# Fitting a minibinder to the helices and strand edge of an HflD homolog

A binding site that mixes charged side chains, nonpolar patches and exposed backbone poses a chemical problem: a partner must replace the water around polar groups while fitting closely against the greasy ones. Such a site lies on the high frequency lysogenization protein HflD homolog from Gammaproteobacteria. The binder has 81 residues, with three helices and a terminal strand.

Target sequence: MATSNLSLFSKQTIALAGVAQAAAIADQLATRGSAPDAEQRALLESILVTEPDTIRDIYADPADLTMGLELLERGVATQSRYVQEYFASMVHLPSPLLDRGDYCQIISRGIEDIKGRLNFFEITDNTILAAIADLYTQTISHLLPRVMIRGEKDILRQTDVQNRIRAILLAGIRSGVLWTQYGGSRFKLGFSQRKIGDEARRILQNL

Starting binder: DDDENETIAEKFARLAKKLLKAGKAILIFPLQDLAAEEMKKKGEKADRTLLIELYQKVEEEVDEEEEKSGKGKKNKVREEF

Computed backbone of the complex, before any changes:
């Protein structure tokens, strides 16, 4: 991404791309057991940044958000009903999450513990994903609505798949928090889809 | 029954189903917020938990309708996360 001055709307769009990407990846993991590695890693690594100065600290290479940016460009309404619902949930859940300071502290302290283990493990290691998933289960799983994932029986019920999906959902919800911090509004979101899509296209063209 | 007796929550569920079938799921939670505010204005109990539960029931109804019509994938399972 260029180092030019990013508008607030561009930052909102990048944060929404993180949510969109998490929604698409959750669906692929649930139905196929796999998803593109670079775009998963970008989301997983984003949660490690607890005190960012800029959005680039969170998303260092916006090319790694290509899946999410393309989804926003085409429009969330063009996606399957399942992806649309995951996206909507992850845009909604930041609000009740932020009202639970205790949950925010559980996540923050847990992420710091996980960072220490990354000297010895990749972030995509199943033991790391299980630790992130445990943070999700202690916090997000107690908020309403529960995210309802649909997938292939023999894939979705595998523990490693569930852990990876929970980790991806946590990253998506964090990106939803970021969107809110940049002034994103759930009410305006439905009326801004064309503008968001145009901005996503502009970002993609400048990769 | 008389349409005048439709509660705000019932209206929300009906409209949420229309939005979901129209591929406009991103509007459901904004609609939920509007329903909760309208319940407050009319002195009704503004129960966001009830509205969320109604939406989840709507989701289930749509999943079942798709399965019966043969348009939904029959191998799918649903898991709470």

All structures here come from a model, and their binding is predicted by scoring them, not measured. Each candidate is compared with the working design, the best so far. Swaps are always in the binder, and target residues are identified as such.

## Candidate 1: F29→L and L34→M

In helix 2, F29 rests against target A88, H92 and P145, while L34 grazes target F187. The pair of swaps ranks about level with the starting design, which is kept. L29 trades target P145 for V91 and L189, and M34 settles against target F187, so these nonpolar replacements seem to offer an equivalent fit.

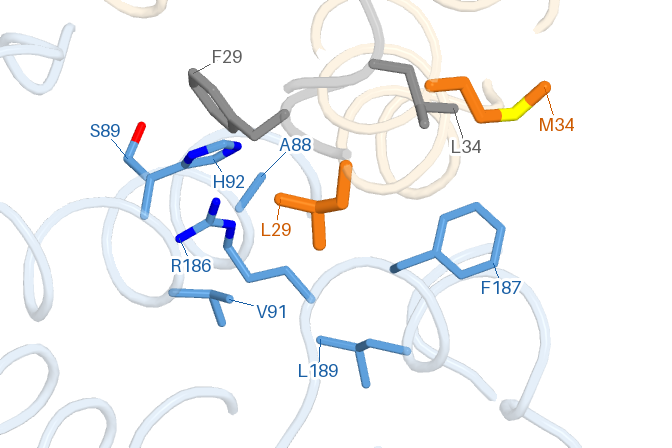
F29→L and L34→M near target A88, H92 and F187, with old side chains gray, new ones orange and target residues blue. Each close-up shows one of several predicted models, with close polar atoms joined by dashes; the text goes by what most predictions agree on, which may be fewer bonds.

## Candidate 2: E59→Q and V77→I

E59 in helix 3 lies close to another negative charge, target E85. V77 in the strand touches target K153, L156 and R157, and pairs its backbone with target G151. This candidate is superior by the score and becomes the working design. Q59 hydrogen-bonds to target E85, while I77 keeps valine's contacts. Relief of charge repulsion is the likelier explanation, although neither swap is tested alone.

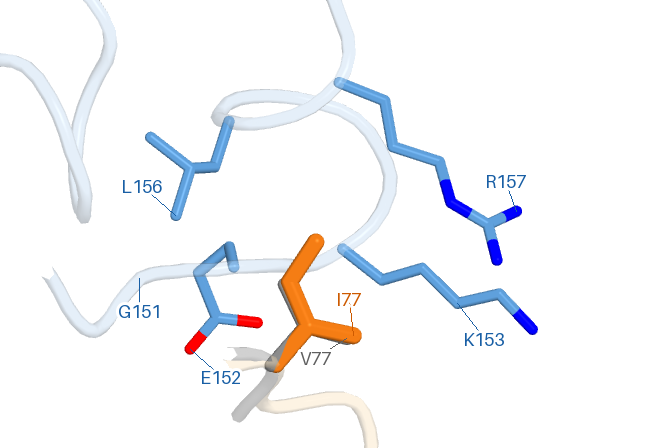
V77→I beside target K153, L156 and R157.

## Candidate 3: I26→Y and K76→Y

I26 in helix 2 meets target F87, L189 and Q193. K76 in the strand lies along target Y82 and R150, hydrogen-bonding to the former. Together the swaps are expected to enhance affinity, and both are carried forward.

Y26 reaches target V76, A77, Q84 and Q193, with a backbone hydrogen bond to Q84. Y76 spreads across target T31, Y82 and R150 through E152. Tyrosine's broad ring and polar tip plausibly suit these mixed surfaces, but the credit cannot be divided.

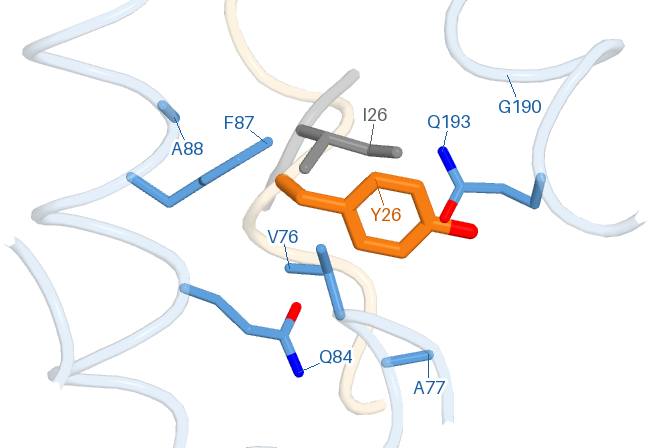
I26→Y among target V76, A77, Q84, F87 and Q193.

## Candidate 4: F29→Q and E66→D

F29 covers target A88, H92 and P145, and E66 in helix 3 forms a salt bridge with target R81. By the model, the candidate is much less likely to bind, and it is dropped. D66 retains the bridge, whereas Q29 loses target P145. Leucine lost that contact without penalty, so the trouble may be a polar amide on a patch that prefers hydrocarbon. The shorter acid could also contribute.

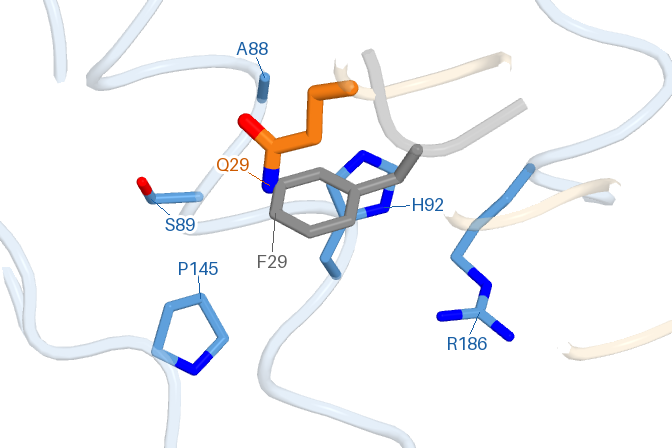
F29→Q next to target A88, H92 and P145.

## Candidate 5: L20→Y and G23→P

L20 in helix 1 leans on target R81, and G23 in the following loop makes a backbone hydrogen bond to target Q84. The combination is computed to be strongly unfavorable and is rejected. Y20 adds a backbone hydrogen bond with target R81, but P23 touches that arginine and loses the bond to target Q84. Proline lacks an amide hydrogen and restricts the backbone, which may disturb a loop suited to glycine.

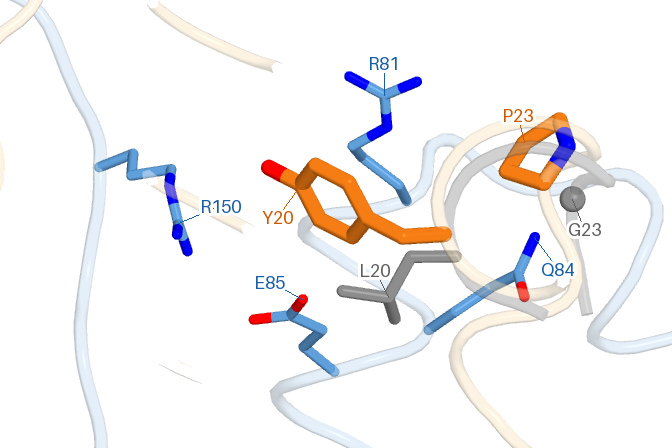
L20→Y and G23→P near target R81 and Q84.

## Candidate 6: Y55→F and E66→W

Both positions are in helix 3, where Y55 brushes target E85 and E66 pairs with target R81. The result ranks worse, leaving the working design in place. F55 makes only glancing contact with target P145, and W66 hardly reaches target R81. Losing the salt bridge is a plausible cost, though the missing tyrosine hydroxyl may matter too.

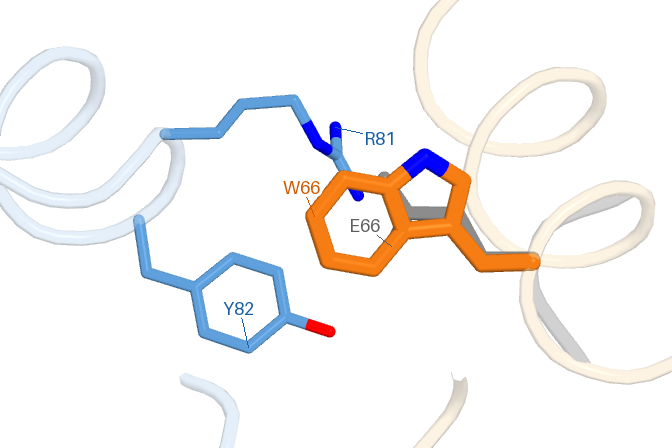
E66→W beside target R81 and Y82.

## Candidate 7: A25→T and Y26→F

Early in helix 2, A25 and Y26 both touch target Q84 and bond to it through the backbone. Y26 also meets target V76, A77 and Q193. These swaps are expected to reduce affinity sharply and are discarded.

T25 still hydrogen-bonds to target Q84, but F26 leaves A77 and Q84 for target F87. Binder G23 also loses its bond to target Q84, and binder D33 its salt bridge to target R186. The branched threonine, the absent hydroxyl or both may shift the helix.

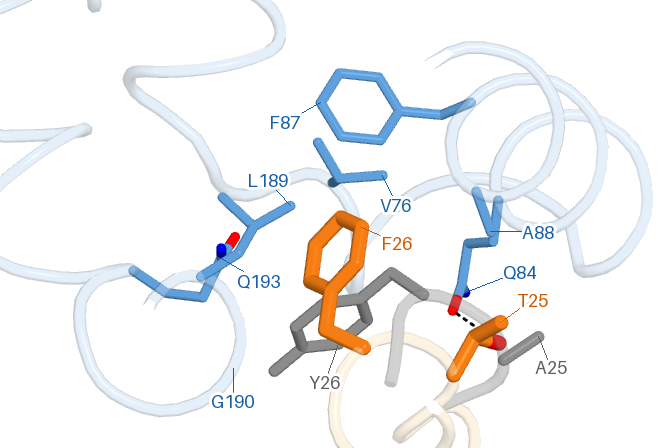
A25→T and Y26→F around target V76, Q84, F87 and Q193.

## Candidate 8: L20→F and E80→T

L20 contacts target R81, while E80 in the strand lies against target M148 and forms a salt bridge with target R146. The score is essentially unchanged, and the working design stays. F20 touches target R81 and E85, and T80 keeps both neighbors without the charge pair. That bridge appears dispensable, unless the phenylalanine compensates for it.

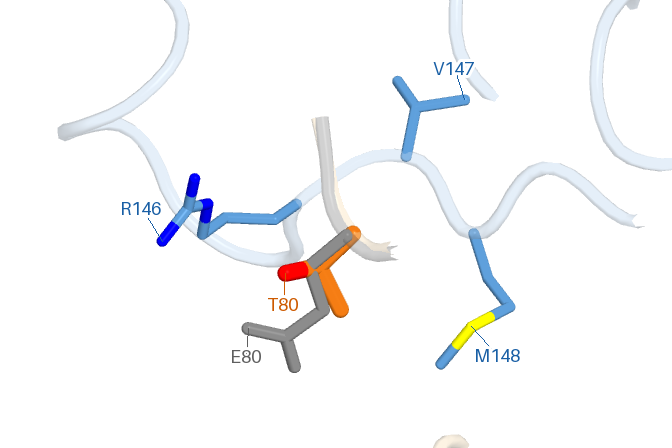
E80→T alongside target R146 and M148.

## Candidate 9: Q59→L and V62→A

In helix 3, Q59 hydrogen-bonds to target E85 and V62 rests on target R81. The model finds this candidate about as likely to bind, so it is not adopted. L59 contacts target E85 and M148, and A62 nearly loses touch with target R81. Leucine's acceptability suggests that avoiding a negative charge at 59 matters more than making the hydrogen bond.

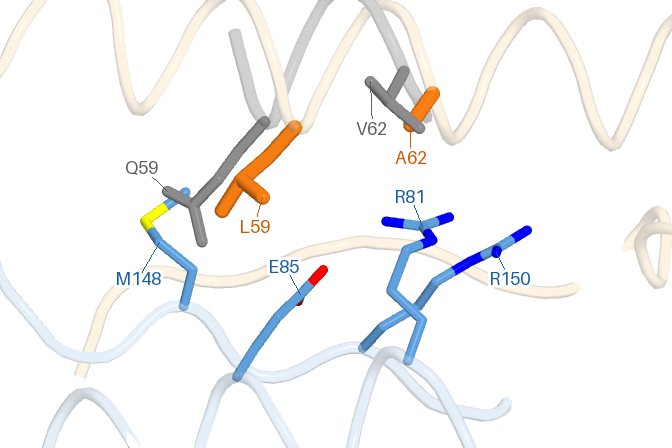
Q59→L and V62→A near target R81, E85 and M148.

## Candidate 10: L20→G and F81→W

L20 lies against target R81. The binder's last residue, F81, occupies a pocket lined by target Y136, I149, L156, Q162, I165, R166 and L169. The candidate is far inferior by the score and is set aside.

W81 gains a backbone hydrogen bond to target Y136 but no longer nestles against that residue or target L169, suggesting that the larger ring fits poorly. G20 gives up most contact with target R81 and may also weaken helix 1.

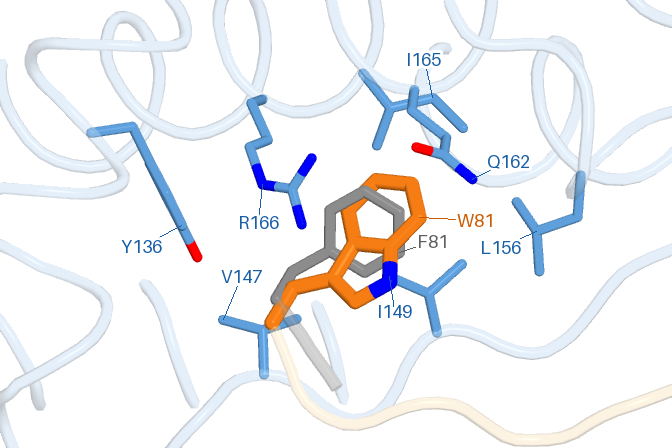
F81→W amid target Y136, I149, L156, I165 and R166.

## Candidate 11: G23→F and F81→W

G23 bonds through its backbone to target Q84, and F81 fills the pocket just described. This pairing ranks far worse, and neither swap is kept. W81 again misses target L169. F23 retains the backbone bond and touches target S80 and R81, but binder Y26 loses target A77 and Q84. Tryptophan is suspect after appearing in both setbacks, although each of its partner swaps could be harmful too.

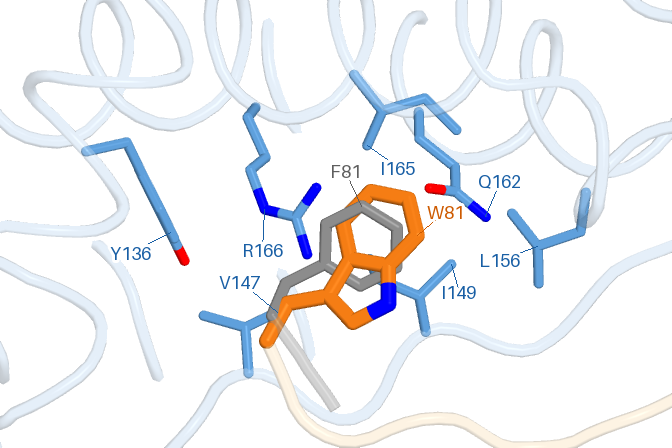
F81→W with target V147, I149, Q162 and I165.

## Candidate 12: T49→P and E79→S

T49 in helix 3 skims target L144. E79 in the strand touches target L156 and pairs its backbone with target I149. Predicted affinity holds about steady, and the working design is retained. P49 has no lasting target contact, while S79 loses target L156 but preserves the pairing. The backbone probably does the main work at 79.

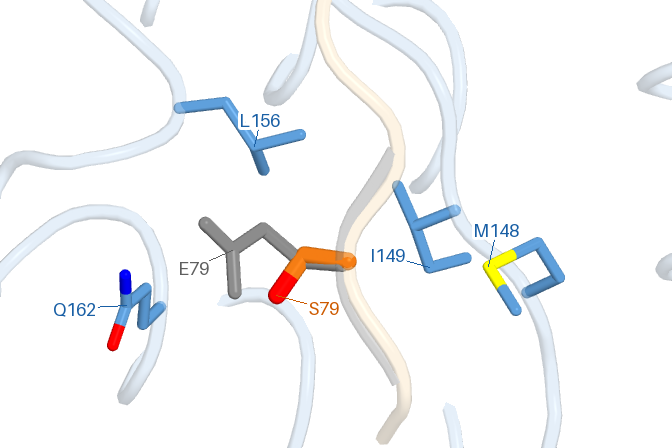
E79→S near target I149 and L156.

## Candidate 13: Q32→V and I77→V

Q32 in helix 2 only grazes target H92. I77 contacts target K153, L156 and R157 and pairs with target G151. The swaps are computed to be favorable, making this the new working design.

V32 has no persistent target contact, and the restored V77 keeps the same partners, so local contacts do not explain the gain. Elsewhere, binder L20 meets target E85, binder Y55 hydrogen-bonds to it, and binder E53 reaches target L144, perhaps reflecting a small change in seating.

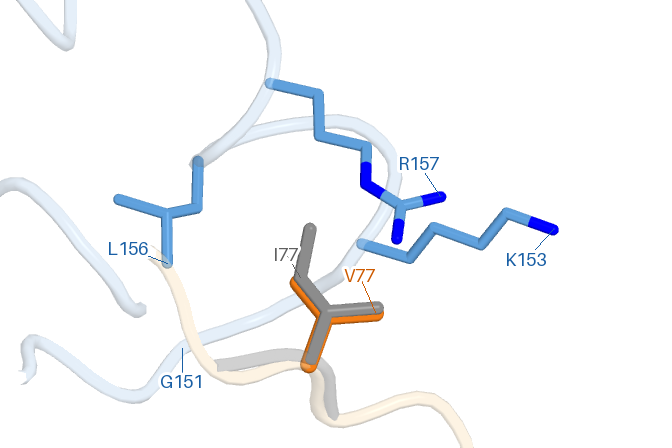
I77→V beside target G151, K153, L156 and R157.

## Candidate 14: L34→A and K40→E

In helix 2, L34 touches target F187, whereas K40 has no regular partner on the target. The candidate ranks much the same and is not taken up. Neither A34 nor E40 holds a target contact. With methionine also tolerated at 34, the contact with target F187 looks peripheral.

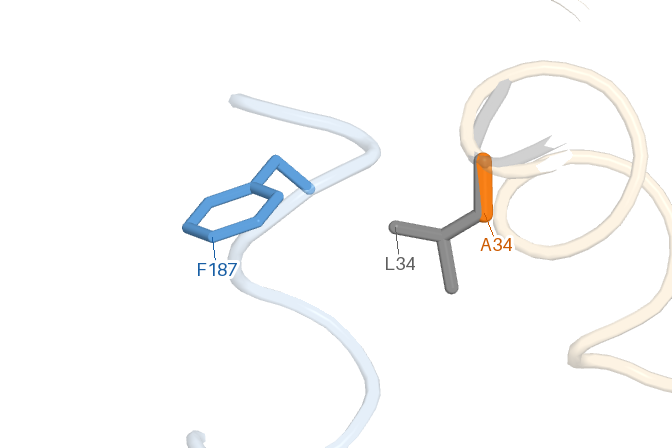
L34→A next to target F187.

## Candidate 15: R48→K and N75→S

R48 in helix 3 makes no consistent target contact, and N75, just before the strand, pairs its backbone with target K153. The computed effect is neutral, so the working design stands. S75 keeps the pairing and adds a hydrogen bond to target E152, while K48 sits near the like charge of target R186. These effects may cancel, or both may be small.

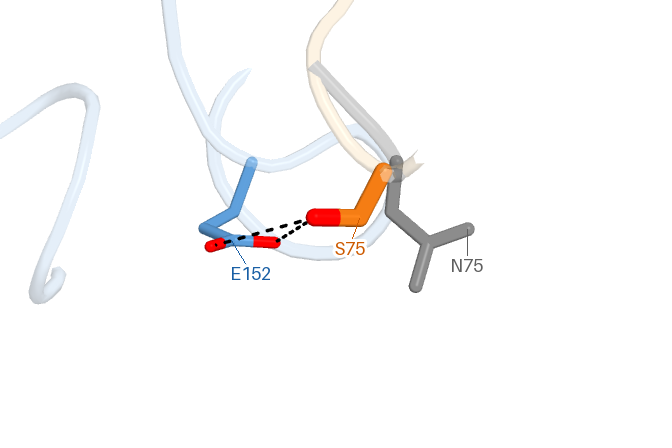
N75→S beside target E152.

## Candidate 16: F29→V and E80→Q

F29 lies against target A88, H92 and P145, and E80 forms its salt bridge with target R146. By the model this candidate is less likely to bind, and it is rejected.

V29 keeps target A88 but exchanges H92 and P145 for target V91, R186 and L189. Q80 loses the bridge while staying against target R146 and M148. Since threonine was tolerated at 80, valine is the likelier cause: it is shorter than leucine or phenylalanine and less suited to a helix.

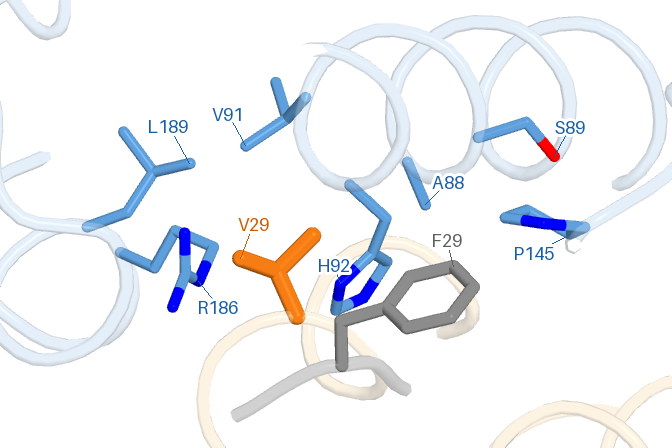
F29→V among target A88, V91, H92 and P145.

## Candidate 17: V77→K and E80→Y

In the strand, V77 touches target K153, L156 and R157, and E80 meets target R146 and M148. The score shows no clear preference, and the working design remains. K77 loses target R157 but still pairs with target G151. Y80 keeps both neighbors, with a backbone hydrogen bond to target R146 in place of the salt bridge. Intact strand pairing may explain the tolerance.

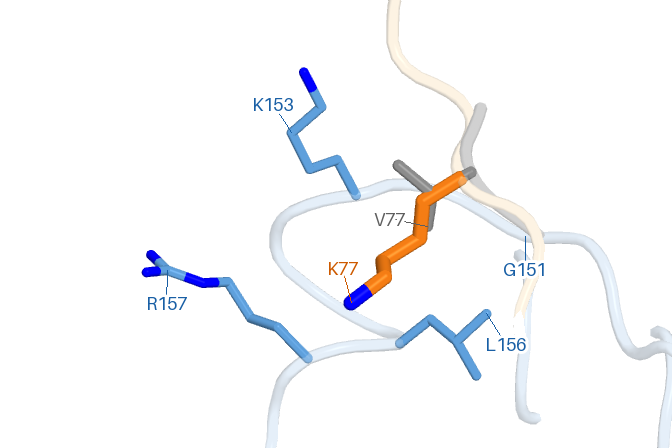
V77→K near target G151, K153, L156 and R157.

## Candidate 18: P30→R and E53→D

P30 in helix 2 brushes target R186, and E53 in helix 3 rests on target L144. Little change in affinity is expected, and the swaps are not kept. R30 gains contact with target F187 as the shorter D53 draws back from target L144, possibly an even trade at the margins of the site.

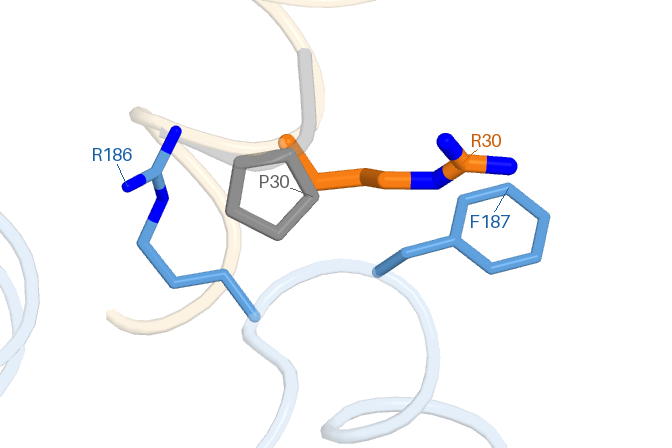
P30→R beside target R186 and F187.

## The final design

Candidate 13 is the best overall. It differs from the start by I26→Y, Q32→V, E59→Q and K76→Y, with position 77 back at valine. It ranks far better than the starting design, and the model is confident in its interface.

Final binder: DDDENETIAEKFARLAKKLLKAGKAYLIFPLVDLAAEEMKKKGEKADRTLLIELYQKVQEEVDEEEEKSGKGKKNYVREEF

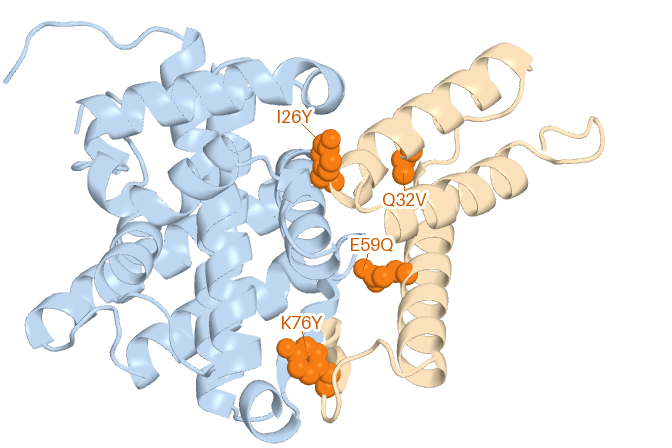
The final complex, with the target pale blue, the binder pale orange and side chains that differ from the start as orange spheres.

## What this target wants from a binder

The predictions favor a binder strand that pairs its backbone with target V147, I149 and G151 and ends with phenylalanine 81 in the largely nonpolar pocket. Side chains at 77, 79 and 80 can vary. Tyrosines at 26 and 76 appear to suit the mixed surfaces around target Q84 and Y82, and position 29 is best served by phenylalanine or leucine against target A88 and H92.

Near target E85, the model prefers an uncharged residue at 59. Acids at 63 and 66 complement target R81, with D63 also reaching target R150, and D33 pairs with target R186, although positions 33 and 63 are never varied. Glycine 23 and alanine 25 are worth retaining beside target Q84, as is leucine or phenylalanine at 20.

The predictions argue against tryptophan at 66 or 81, glutamine or valine at 29, proline or phenylalanine at 23, and threonine 25 combined with phenylalanine 26. Every swap is tested with a partner, so these preferences remain inferences.